# Reading an Acylphosphatase Surface Through a Nanobody

## An arginine and its neighbors

Let's start with one arginine. It sits in a helix on the target, it carries a positive charge, and it has greasy residues for company. Any binder that lands here has to deal with both characters at once.

The target is an acylphosphatase from Desulfuromonas, and the sequence shown may be one domain of a longer protein. Acylphosphatases are small enzymes that hydrolyze acyl phosphates.

Target sequence: MNLIRATLRISGRVQGVGYRNFVQQSATSFALTGWARNCTDGDVEVVVEGEEGDIRHLINCCQQGPSRAQVDKVNMSLSAHTGEFGSFSIRY

The binder is a nanobody, a single antibody domain that usually makes contact through three loops, CDR1, CDR2 and CDR3.

Starting nanobody: QVQLQESGGGLVQAGGSLRLSCAASGNILGIWGWGWYRQAPGKEREFVASIDDDGGTDYADSVKGRFTISRDNAKNTVYLQMNSLKPEDTAVYYCAVITVVNPARRELQLYWGQGTQVTVSS

Modelled complex:
């Protein structure tokens, strides 16, 4: 209904612990599109589009992460939905 | 910068009611939304209810008709009225808030509370 884009930056012990796969599974279960990638500074970046309510749920899931992760911080910014993604993927 | 304090948990018999409160304090420029989540031992944290900045609400199917989320914007506080409680509602309940950090850049930050235990005995 209300389509938006969110850009997330996740800090902590979030690389090498299955974090991007966790985000992809969660986003797909909410029918969200976009991608997740590892950043060179150790963070994970997520760009996600879809219905605002589902994005709110994804944001909260990102705070938990998979069991091996330790999430210290989730920063986010909102912008206009573009519709450019067909699925949720992992970028390398 | 933002701290959340839950209160109102406790032990109650099945069929009873509890009201949870969660107050946010600190440097709050605005609130994008509130949520309540719960986690039972050995289970994943699950969504319970949310209220957005326009007052729109959403509920998990398992609590619809029994739980009501509300807020007091002047007090930066969210509430969860829980009626007709069941043993399966037993969990640690967490409030969450998404605050505005920078309105010009539409930047937001999520904060979680420490949780409050709700125990429903049969």
């Amino acid at each position: 209904m209300n389509l938006i884009r969110a850009t997330l930056r996740i800090s902590g012990r979030v690389q090498g612990v299955g974090y991007r796969n966790f985000v992809q599974q969660s986003a797909t279960s909410f029918a969200l599109t976009g991608w997740a990638r590892n950043c060179t500074d150790g963070d994970v970046e997520v760009v996600v589009e879809g219905e605002e309510g589902d994005i709110r749920h994804l944001i909260n899931c990102c705070q938990q992460g998979p069991s091996r992760a330790q999430v210290d911080k989730v920063n986010m910014s909102l912008s206009a939905h573009t519709g450019e993604f067909g699925s949720f993927s992992i970028r390398y | 910068q933002v701290q959340l304090q839950e209160s109102g948990g406790g032990l109650v018999q099945a069929g009873g009611s509890l009201r949870l409160s969660c107050a946010a304090s600190g440097n709050i420029l605005g609130i994008w939304g509130w949520g309540w989540y719960r986690q039972a031992p050995g289970k994943e944290r699950e969504f319970v209810a949310s209220i957005d900045d326009d007052g729109g609400t959403d509920y998990a199917d398992s609590v619809k008709g029994r739980f009501t989320i509300s807020r007091d914007n002047a007090k930066n506080t969210v509430y969860l009225q829980m009626n007709s409680l069941k043993p399966e509602d037993t969990a640690v309940y967490y409030c969450a808030v998404i605050t505005v950090v920078n309105p010009a850049r539409r930047e937001l930050q999520l904060y979680w509370g420490q949780g409050t235990q709700v125990t429903v005995s049969s």

Numbering simply counts along each chain, so it won't match the usual antibody schemes. And a caution: every structure and every binding outcome here is a computed estimate from modelled complexes, and nobody has measured any of it.

Our arginine is R56. In the starting model, the binder's W32, in CDR1, packs against it and also reaches it with a backbone hydrogen bond. D53, in CDR2, forms a salt bridge with it, though D53 also sits near the target's E52, another negative charge. D52 packs on R56 too. Further along, CDR3 runs beside a target strand, where R106 and L108 pair backbone to backbone with L78 and M76. L110 rests on I59, N60 and Q63 of the helix.

That starting nanobody is our first template. Each design edits the current template, and an edit is carried forward only if the predicted binding improves.

## The target strand and H57

The first design makes two edits in CDR3, I98V and R106L. In the template, I98 makes only slight contact with the target's I59 and M76, while R106 pairs with L78 through the backbone and lays its side chain on it. The I98V, R106L variant's predicted binding to the target underperforms the template. The model no longer places the interface with confidence, so there are no new contacts to trust. Both edits remove bulk, and R106L also removes a positive charge, but we can't say which matters.

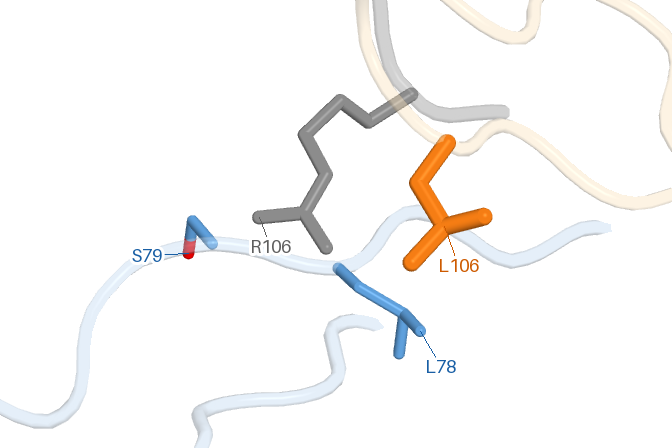
Close-up of R106L, old side chain gray and new one orange, with the target's L78 and S79 in blue. Only one of the repeated predictions is pictured each time, with dashes for its possible hydrogen bonds; the text counts only contacts that most of the models share.

The next design moves to CDR2 with D58W. In the template, D58 is small, acidic and only just in touch with the target's H57. D58W is a predicted loss for binding. The position of tryptophan against the target is not reliably modelled. A plausible reading is that a large aromatic ring is a poor replacement for a small acid beside H57.

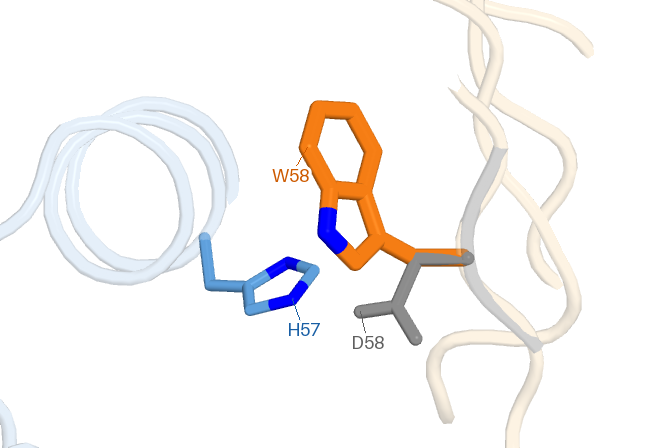
Close-up of D58W, laid onto the earlier design's pose, with the target's H57.

Back to CDR3 for R106Q with E107H. R106 still has its backbone pairing and packing on L78; its neighbor E107 grazes M76 and S77. Binder with R106Q and E107H: a weaker predicted hit than the template. Again the modelled interface is too uncertain to read. Both edits change charge, since glutamine is neutral and histidine is no longer an acid, and the pair can't be split.

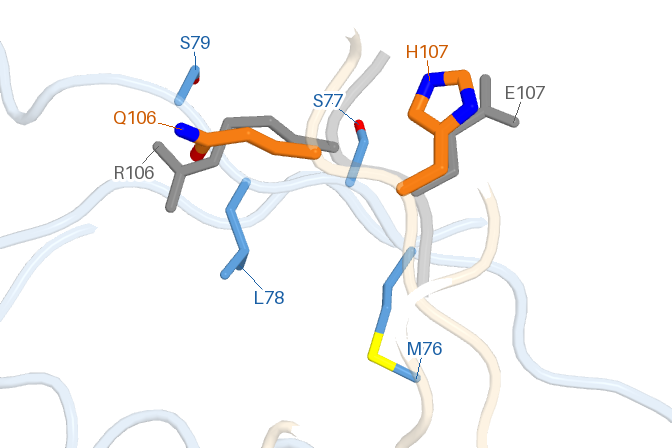
Close-up of R106Q and E107H, with the target's M76, S77, L78 and S79.

Now a pair that spans two loops: D58E in CDR2 and L110G in CDR3. D58 barely meets H57, whereas L110 has real packing on I59, N60 and Q63. So one edit lengthens an acid by a carbon, and the other deletes a whole greasy side chain. It seems that D58E with L110G, placed in the template, is favorable to predicted binding. E58 now hydrogen-bonds to H57 and packs on it. G110 gives up the helix packing but pairs through its backbone with V74 on the strand, and I98 packs on M76. The longer acid may simply reach H57 better, but the gain belongs to the pair. Both edits go into the template.

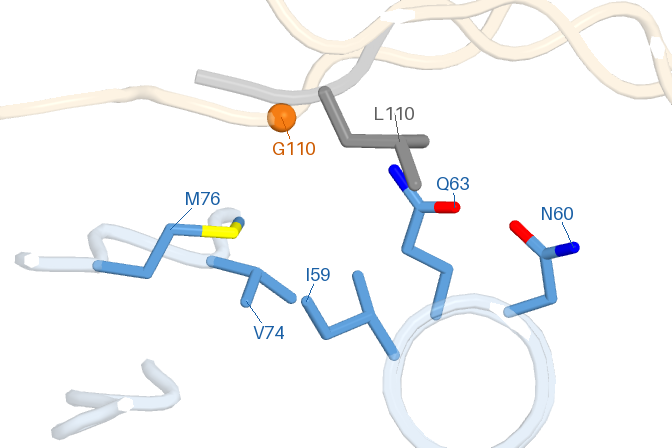
Close-up of L110G, with the target's I59, N60, Q63, V74 and M76.

With E58 in place, the next design reverses its charge: E58K. The glutamate it replaces hydrogen-bonds to H57 and packs on it. The binder with E58K is predicted to underperform the template. The lysine still packs on H57, but the hydrogen bond is gone, and so is the pairing between G110 and V74 over in CDR3. Losing the negative charge beside a histidine, which can itself turn positive, is a likely part of the cost.

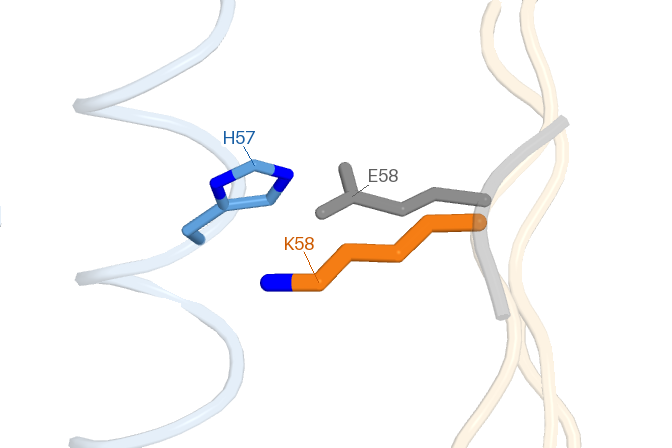
Close-up of E58K, with the target's H57.

## CDR3 along the strand, and W32 in CDR1

L108P takes us to the middle of the strand contact. L108 pairs with M76 through its backbone, and its side chain packs on M76 and L78. Predicted affinity for the target following L108P, with the template as reference, drops sharply. No dependable placement comes out of the model. Proline has no backbone N–H and a stiffer backbone than leucine, so it probably fits badly where the backbone itself is doing the pairing.

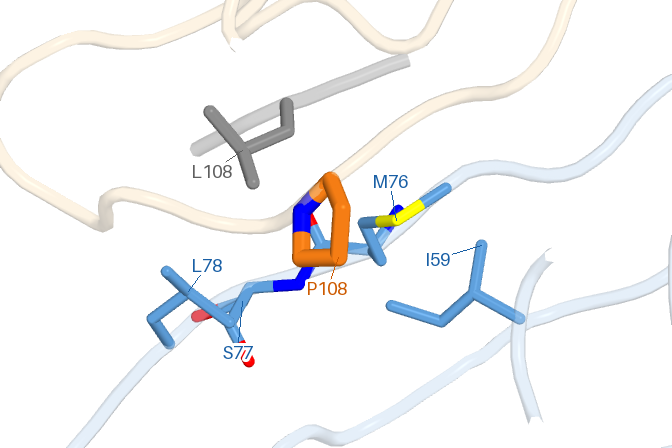
Close-up of L108P, laid onto the earlier design's pose, with the target's I59, M76, S77 and L78.

Two residues on, G110D gives the glycine a short, charged side chain. G110 touches the target through its backbone pairing with V74. The G110D variant's predicted binding to the target falls far below the template's. The model offers no trustworthy contacts for the aspartate. It adds both size and negative charge near greasy residues such as V74 and I59, and either could hurt; this design doesn't tell them apart.

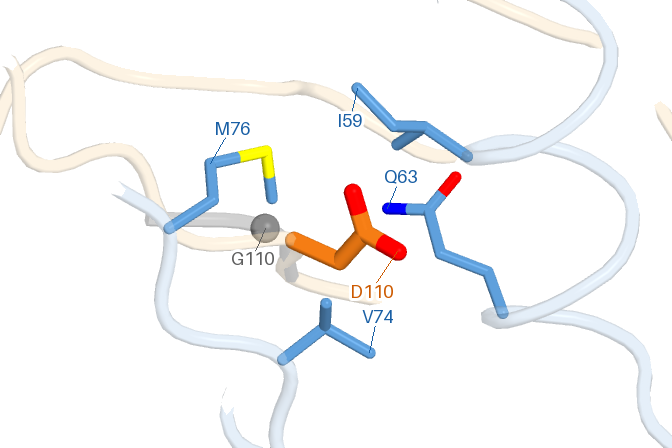
Close-up of G110D, laid onto the earlier design's pose, with the target's I59, Q63, V74 and M76.

Then W32L, in CDR1. This is the tryptophan we met beside the arginine: it packs on E52, R56, I59 and L78, and its backbone hydrogen-bonds to R56. W32L is a large predicted loss for binding. The interface around L32 isn't confidently modelled. Leucine is still greasy, so greasiness alone doesn't seem to be enough; the size and aromatic face of tryptophan probably matter across a surface this mixed.

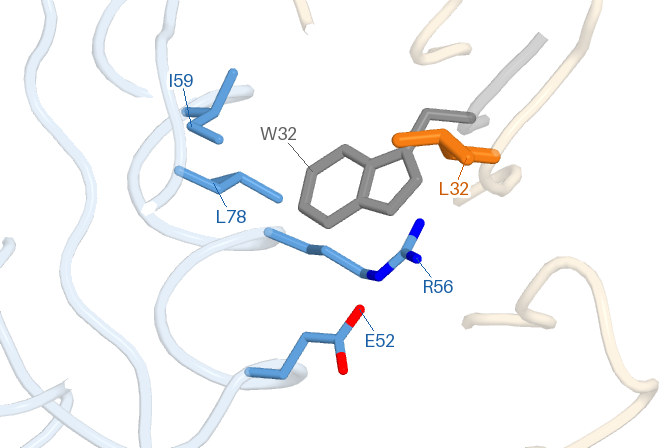
Close-up of W32L, with the target's E52, R56, I59 and L78.

## Position 98 and the glycine at 110

We return to position 98 with I98F. In the current template, I98 packs on I59 from the helix and M76 from the strand. Binder with I98F: a stronger predicted hit than the template. F98 keeps both contacts and adds Q63 and V74. Around it, W32 picks up M76 but lets go of E52, Y37 packs on Q63, F47 packs on N60, and R45 loses its contact with Q64. The likely reason is size: a larger, still greasy side chain covers more of this mostly greasy patch. F98 joins the template.

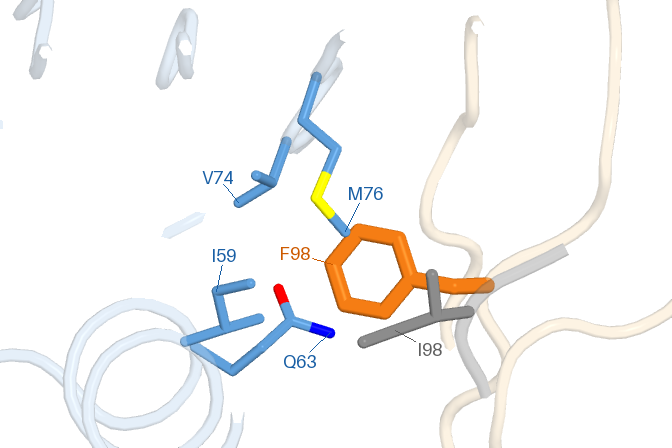
Close-up of I98F, with the target's I59, Q63, V74 and M76.

How much of that is about the ring? The next design is F98H, which keeps an aromatic ring but makes it smaller and polar. The phenylalanine it replaces packs on I59, Q63, V74 and M76. It seems that F98H, placed in the template, is strongly unfavorable to predicted binding. The histidine gets no firm placement. Being aromatic is evidently not sufficient in this model, and the added polarity is a reasonable suspect.

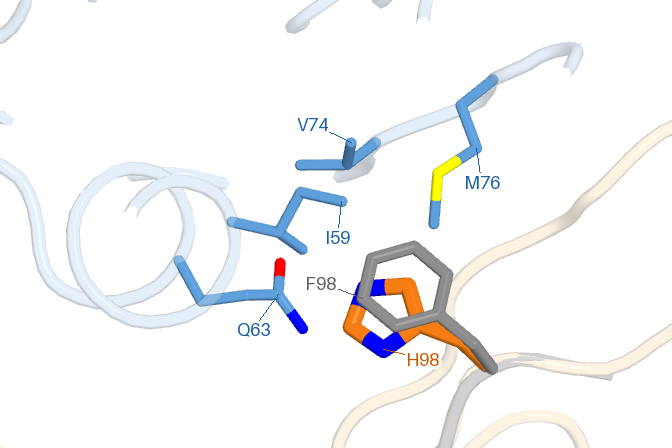
Close-up of F98H, laid onto the earlier design's pose, with the target's I59, Q63, V74 and M76.

Next come two edits together, S50Y in CDR2 and G110V in CDR3. S50 hydrogen-bonds to the target's N60, and G110 pairs with V74 through its backbone. The binder with S50Y and G110V is predicted to fall far behind the template. Neither new side chain has contacts we can rely on. Both edits add bulk where the template has very little, which may be the trouble, but the design can't assign blame to one or the other.

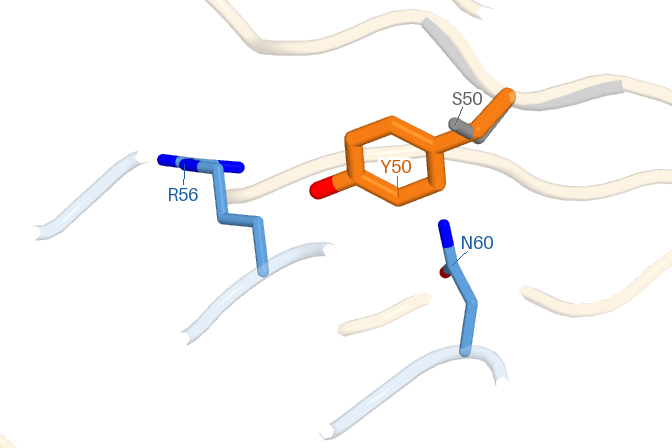
Close-up of S50Y, laid onto the earlier design's pose, with the target's R56 and N60.

Another pair, this time two lysines: R106K and L108K. R106 pairs with L78 and packs on it; L108 pairs with M76 and packs on both M76 and L78. Predicted affinity for the target following R106K and L108K, with the template as reference, decreases greatly. The modelled pose is again not one to interpret. R106K keeps its positive charge, while L108K puts a new one where a greasy side chain was. That makes the second edit the easier one to suspect, though nothing here isolates it.

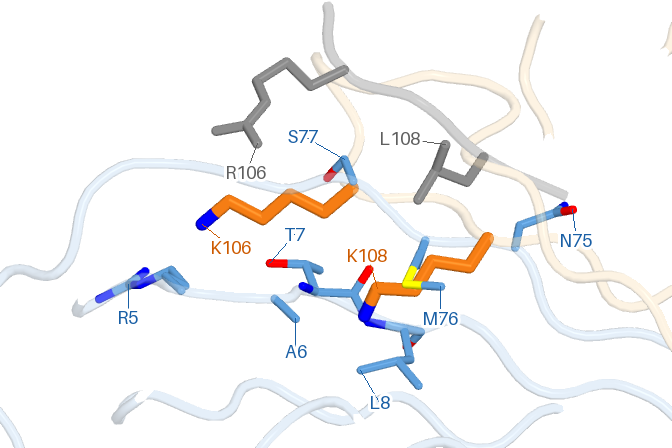
Close-up of R106K and L108K, laid onto the earlier design's pose, with the target's R5, A6, T7, L8, N75, M76 and S77.

G110A is the smallest change you can make to a glycine: one methyl group. The glycine, remember, pairs with V74. The G110A variant's predicted binding to the target is far weaker than the template's. And yet A110 keeps the pairing and even packs on V74. The losses are elsewhere: the side chains of Y37 and W112 give up hydrogen bonds to the backbones of N60 and V71. Perhaps even a methyl group is too much bulk here. Notice that an added local contact doesn't guarantee a better complex.

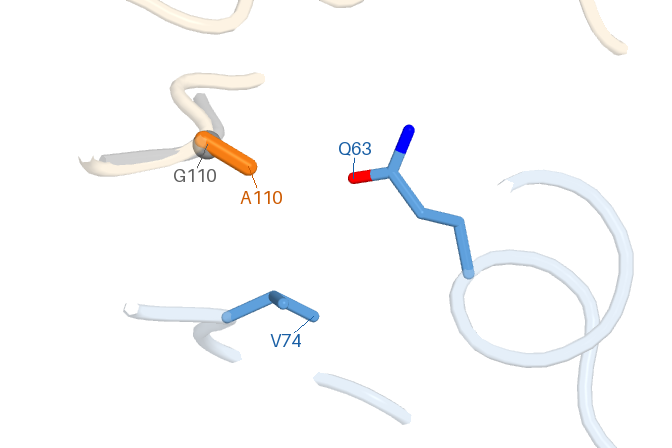
Close-up of G110A, with the target's Q63 and V74.

## Around R56, H57 and the greasy patch

Now to CDR1, right beside W32, for G33Q. G33 has no side chain to offer and only brushes R56. G33Q is a large predicted gain for binding. Q33 hydrogen-bonds to both R56 and N60. The likely reason is straightforward: a polar, uncharged side chain now meets two polar residues that glycine couldn't engage. Q33 goes into the template.

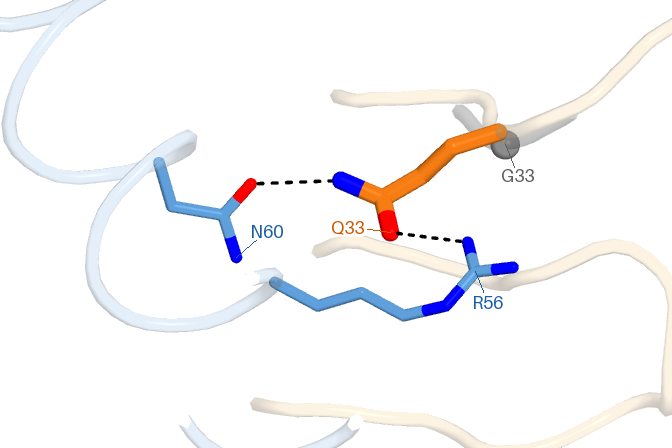
Close-up of G33Q, with the target's R56 and N60.

E58D revisits CDR2 by shortening the acid again. In this template, E58 hydrogen-bonds to H57 and N60 and packs on H57. Binder with E58D: a comparable predicted hit to the template. D58 keeps its hydrogen bond and packing on H57 but loses N60. The negative charge is preserved, which probably explains why so little changes. The template keeps E58.

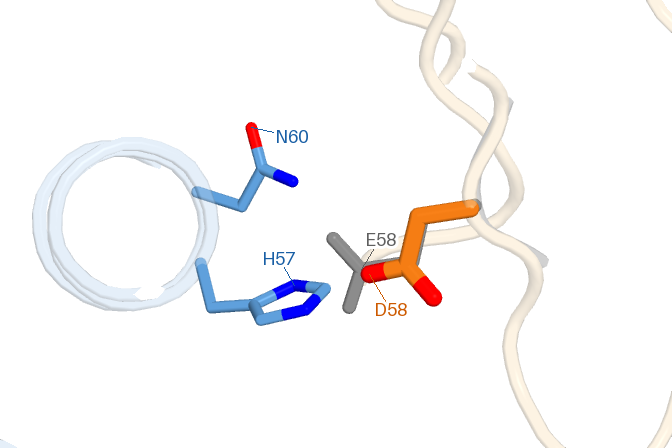
Close-up of E58D, with the target's H57 and N60.

F98T swaps the phenylalanine for something small and partly polar. F98 still covers I59, Q63, V74 and M76. It seems that F98T, placed in the template, is highly unfavorable to predicted binding. The model can't settle the threonine's interface. Lost size and lost greasiness both fit, and this single edit changes them together.

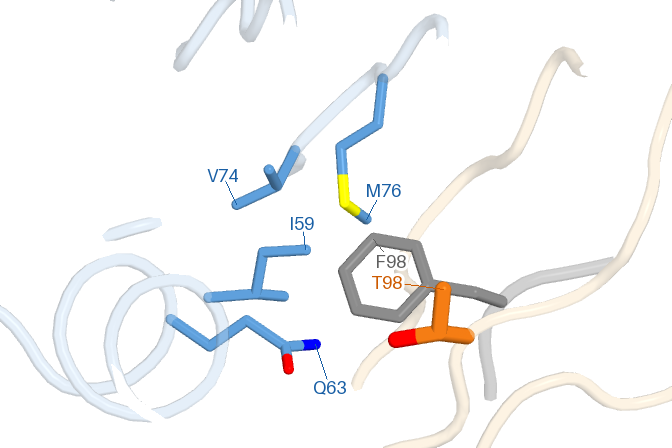
Close-up of F98T, with the target's I59, Q63, V74 and M76.

D52S brings us back to our arginine. D52 packs on R56 and forms a salt bridge with it. The binder with D52S is predicted to match the template. S52 still packs on R56 without the salt bridge, and Q33 now packs there as well. Serine can't replace the charge, but R56 has other partners in the template, including D53, and they may make up for it. D52 stays.

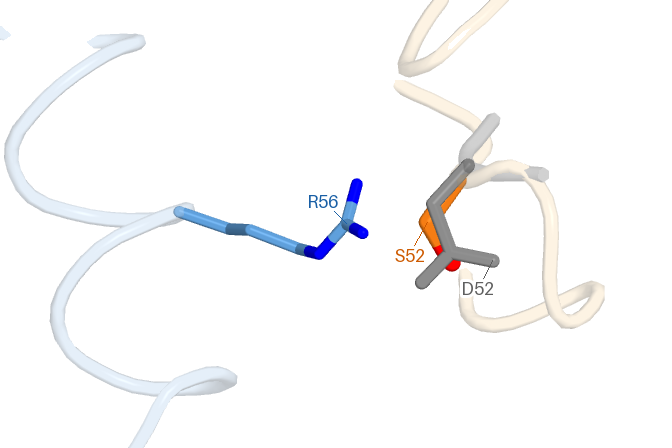
Close-up of D52S, with the target's R56.

## Q63 and the strand once more

A96L enlarges a small residue in CDR3. A96 makes only marginal contact with Q63. Predicted affinity for the target following A96L, with the template as reference, falls steeply. L96 does pack on Q63, while Y37 loses its packing on Q64. The contacts alone don't account for so large a drop; extra bulk crowding its surroundings is a possible explanation.

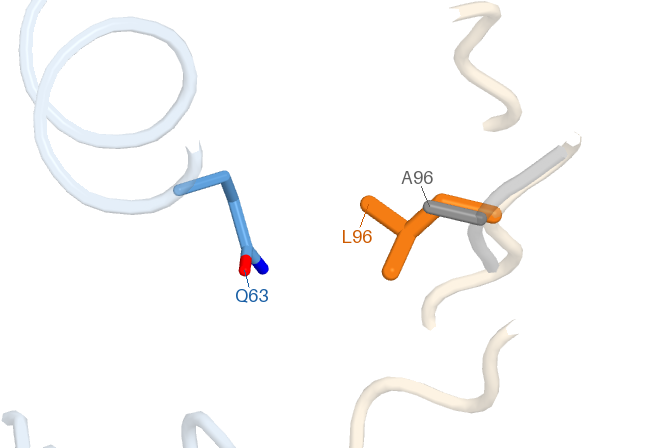
Close-up of A96L, with the target's Q63.

Finally, R106T and L108W together. R106 has its pairing and packing on L78, and L108 its pairing with M76 and packing on M76 and L78. The R106T, L108W variant's predicted binding to the target is far poorer than the template's. W108 keeps the M76 pairing and packs on S77 as well, but T106 loses the L78 pairing and only skims the strand. Elsewhere, Q33 packs on R56, Y37 hydrogen-bonds to N60, and Q109 packs on K73. So several contacts are gained and the prediction still drops. The lost pairing at L78 may contribute, but the edits remain entangled.

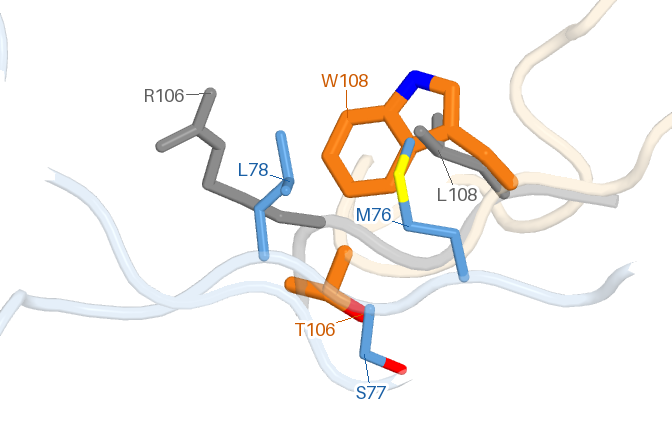
Close-up of R106T and L108W, with the target's M76, S77 and L78.

The overall best is therefore the template carrying G33Q, D58E, I98F and L110G, predicted to bind far better than the starting nanobody.

Final nanobody: QVQLQESGGGLVQAGGSLRLSCAASGNILGIWQWGWYRQAPGKEREFVASIDDDGGTEYADSVKGRFTISRDNAKNTVYLQMNSLKPEDTAVYYCAVFTVVNPARRELQGYWGQGTQVTVSS

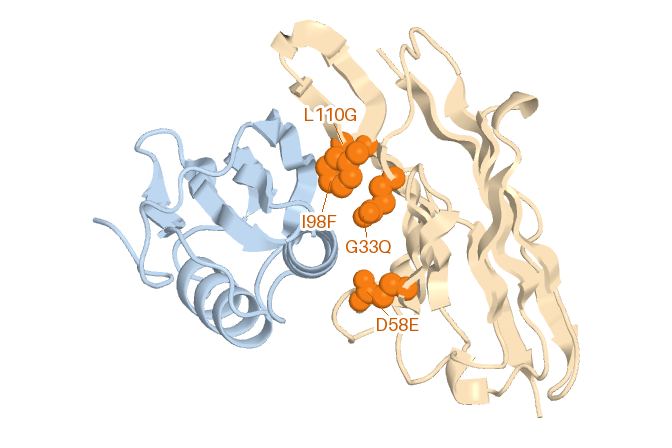
The whole final complex, target in pale blue and binder in pale orange, with the side chains that differ from the start as orange spheres.

## What this target wants from a binder

The predictions favor a binder that treats the site as two surfaces. Around R56, N60 and H57, they favor polar and acidic partners. Glutamine at 33 has the clearest support, as a single edit with a large gain. At 58, an acid is preferred: glutamate and aspartate come out alike in the later template, while lysine and, in the starting nanobody, tryptophan do worse. At 52, the acid appears dispensable as long as the rest of the R56 network is there.

Across I59, V74, M76 and L78, they favor large, greasy side chains. Phenylalanine at 98 beats isoleucine, and histidine and threonine fail badly in its place. Tryptophan at 32 should stay, since leucine is a poor substitute.

Along the strand, the backbone needs room to pair. Glycine at 110 looks best left alone in the improved templates, where alanine and aspartate each cost a great deal; valine points the same way, but only alongside S50Y. The original leucine was workable in the starting nanobody, so this preference may depend on context. Leucine at 108 is favored, with proline the clearest thing to avoid. Arginine at 106 is best kept for now, with some doubt, because every edit there came with a partner. And at 96, small is favored over leucine.

The broader lesson is to judge a contact by the whole interface. In these models, a side chain can gain a neighbor and still leave the complex worse off.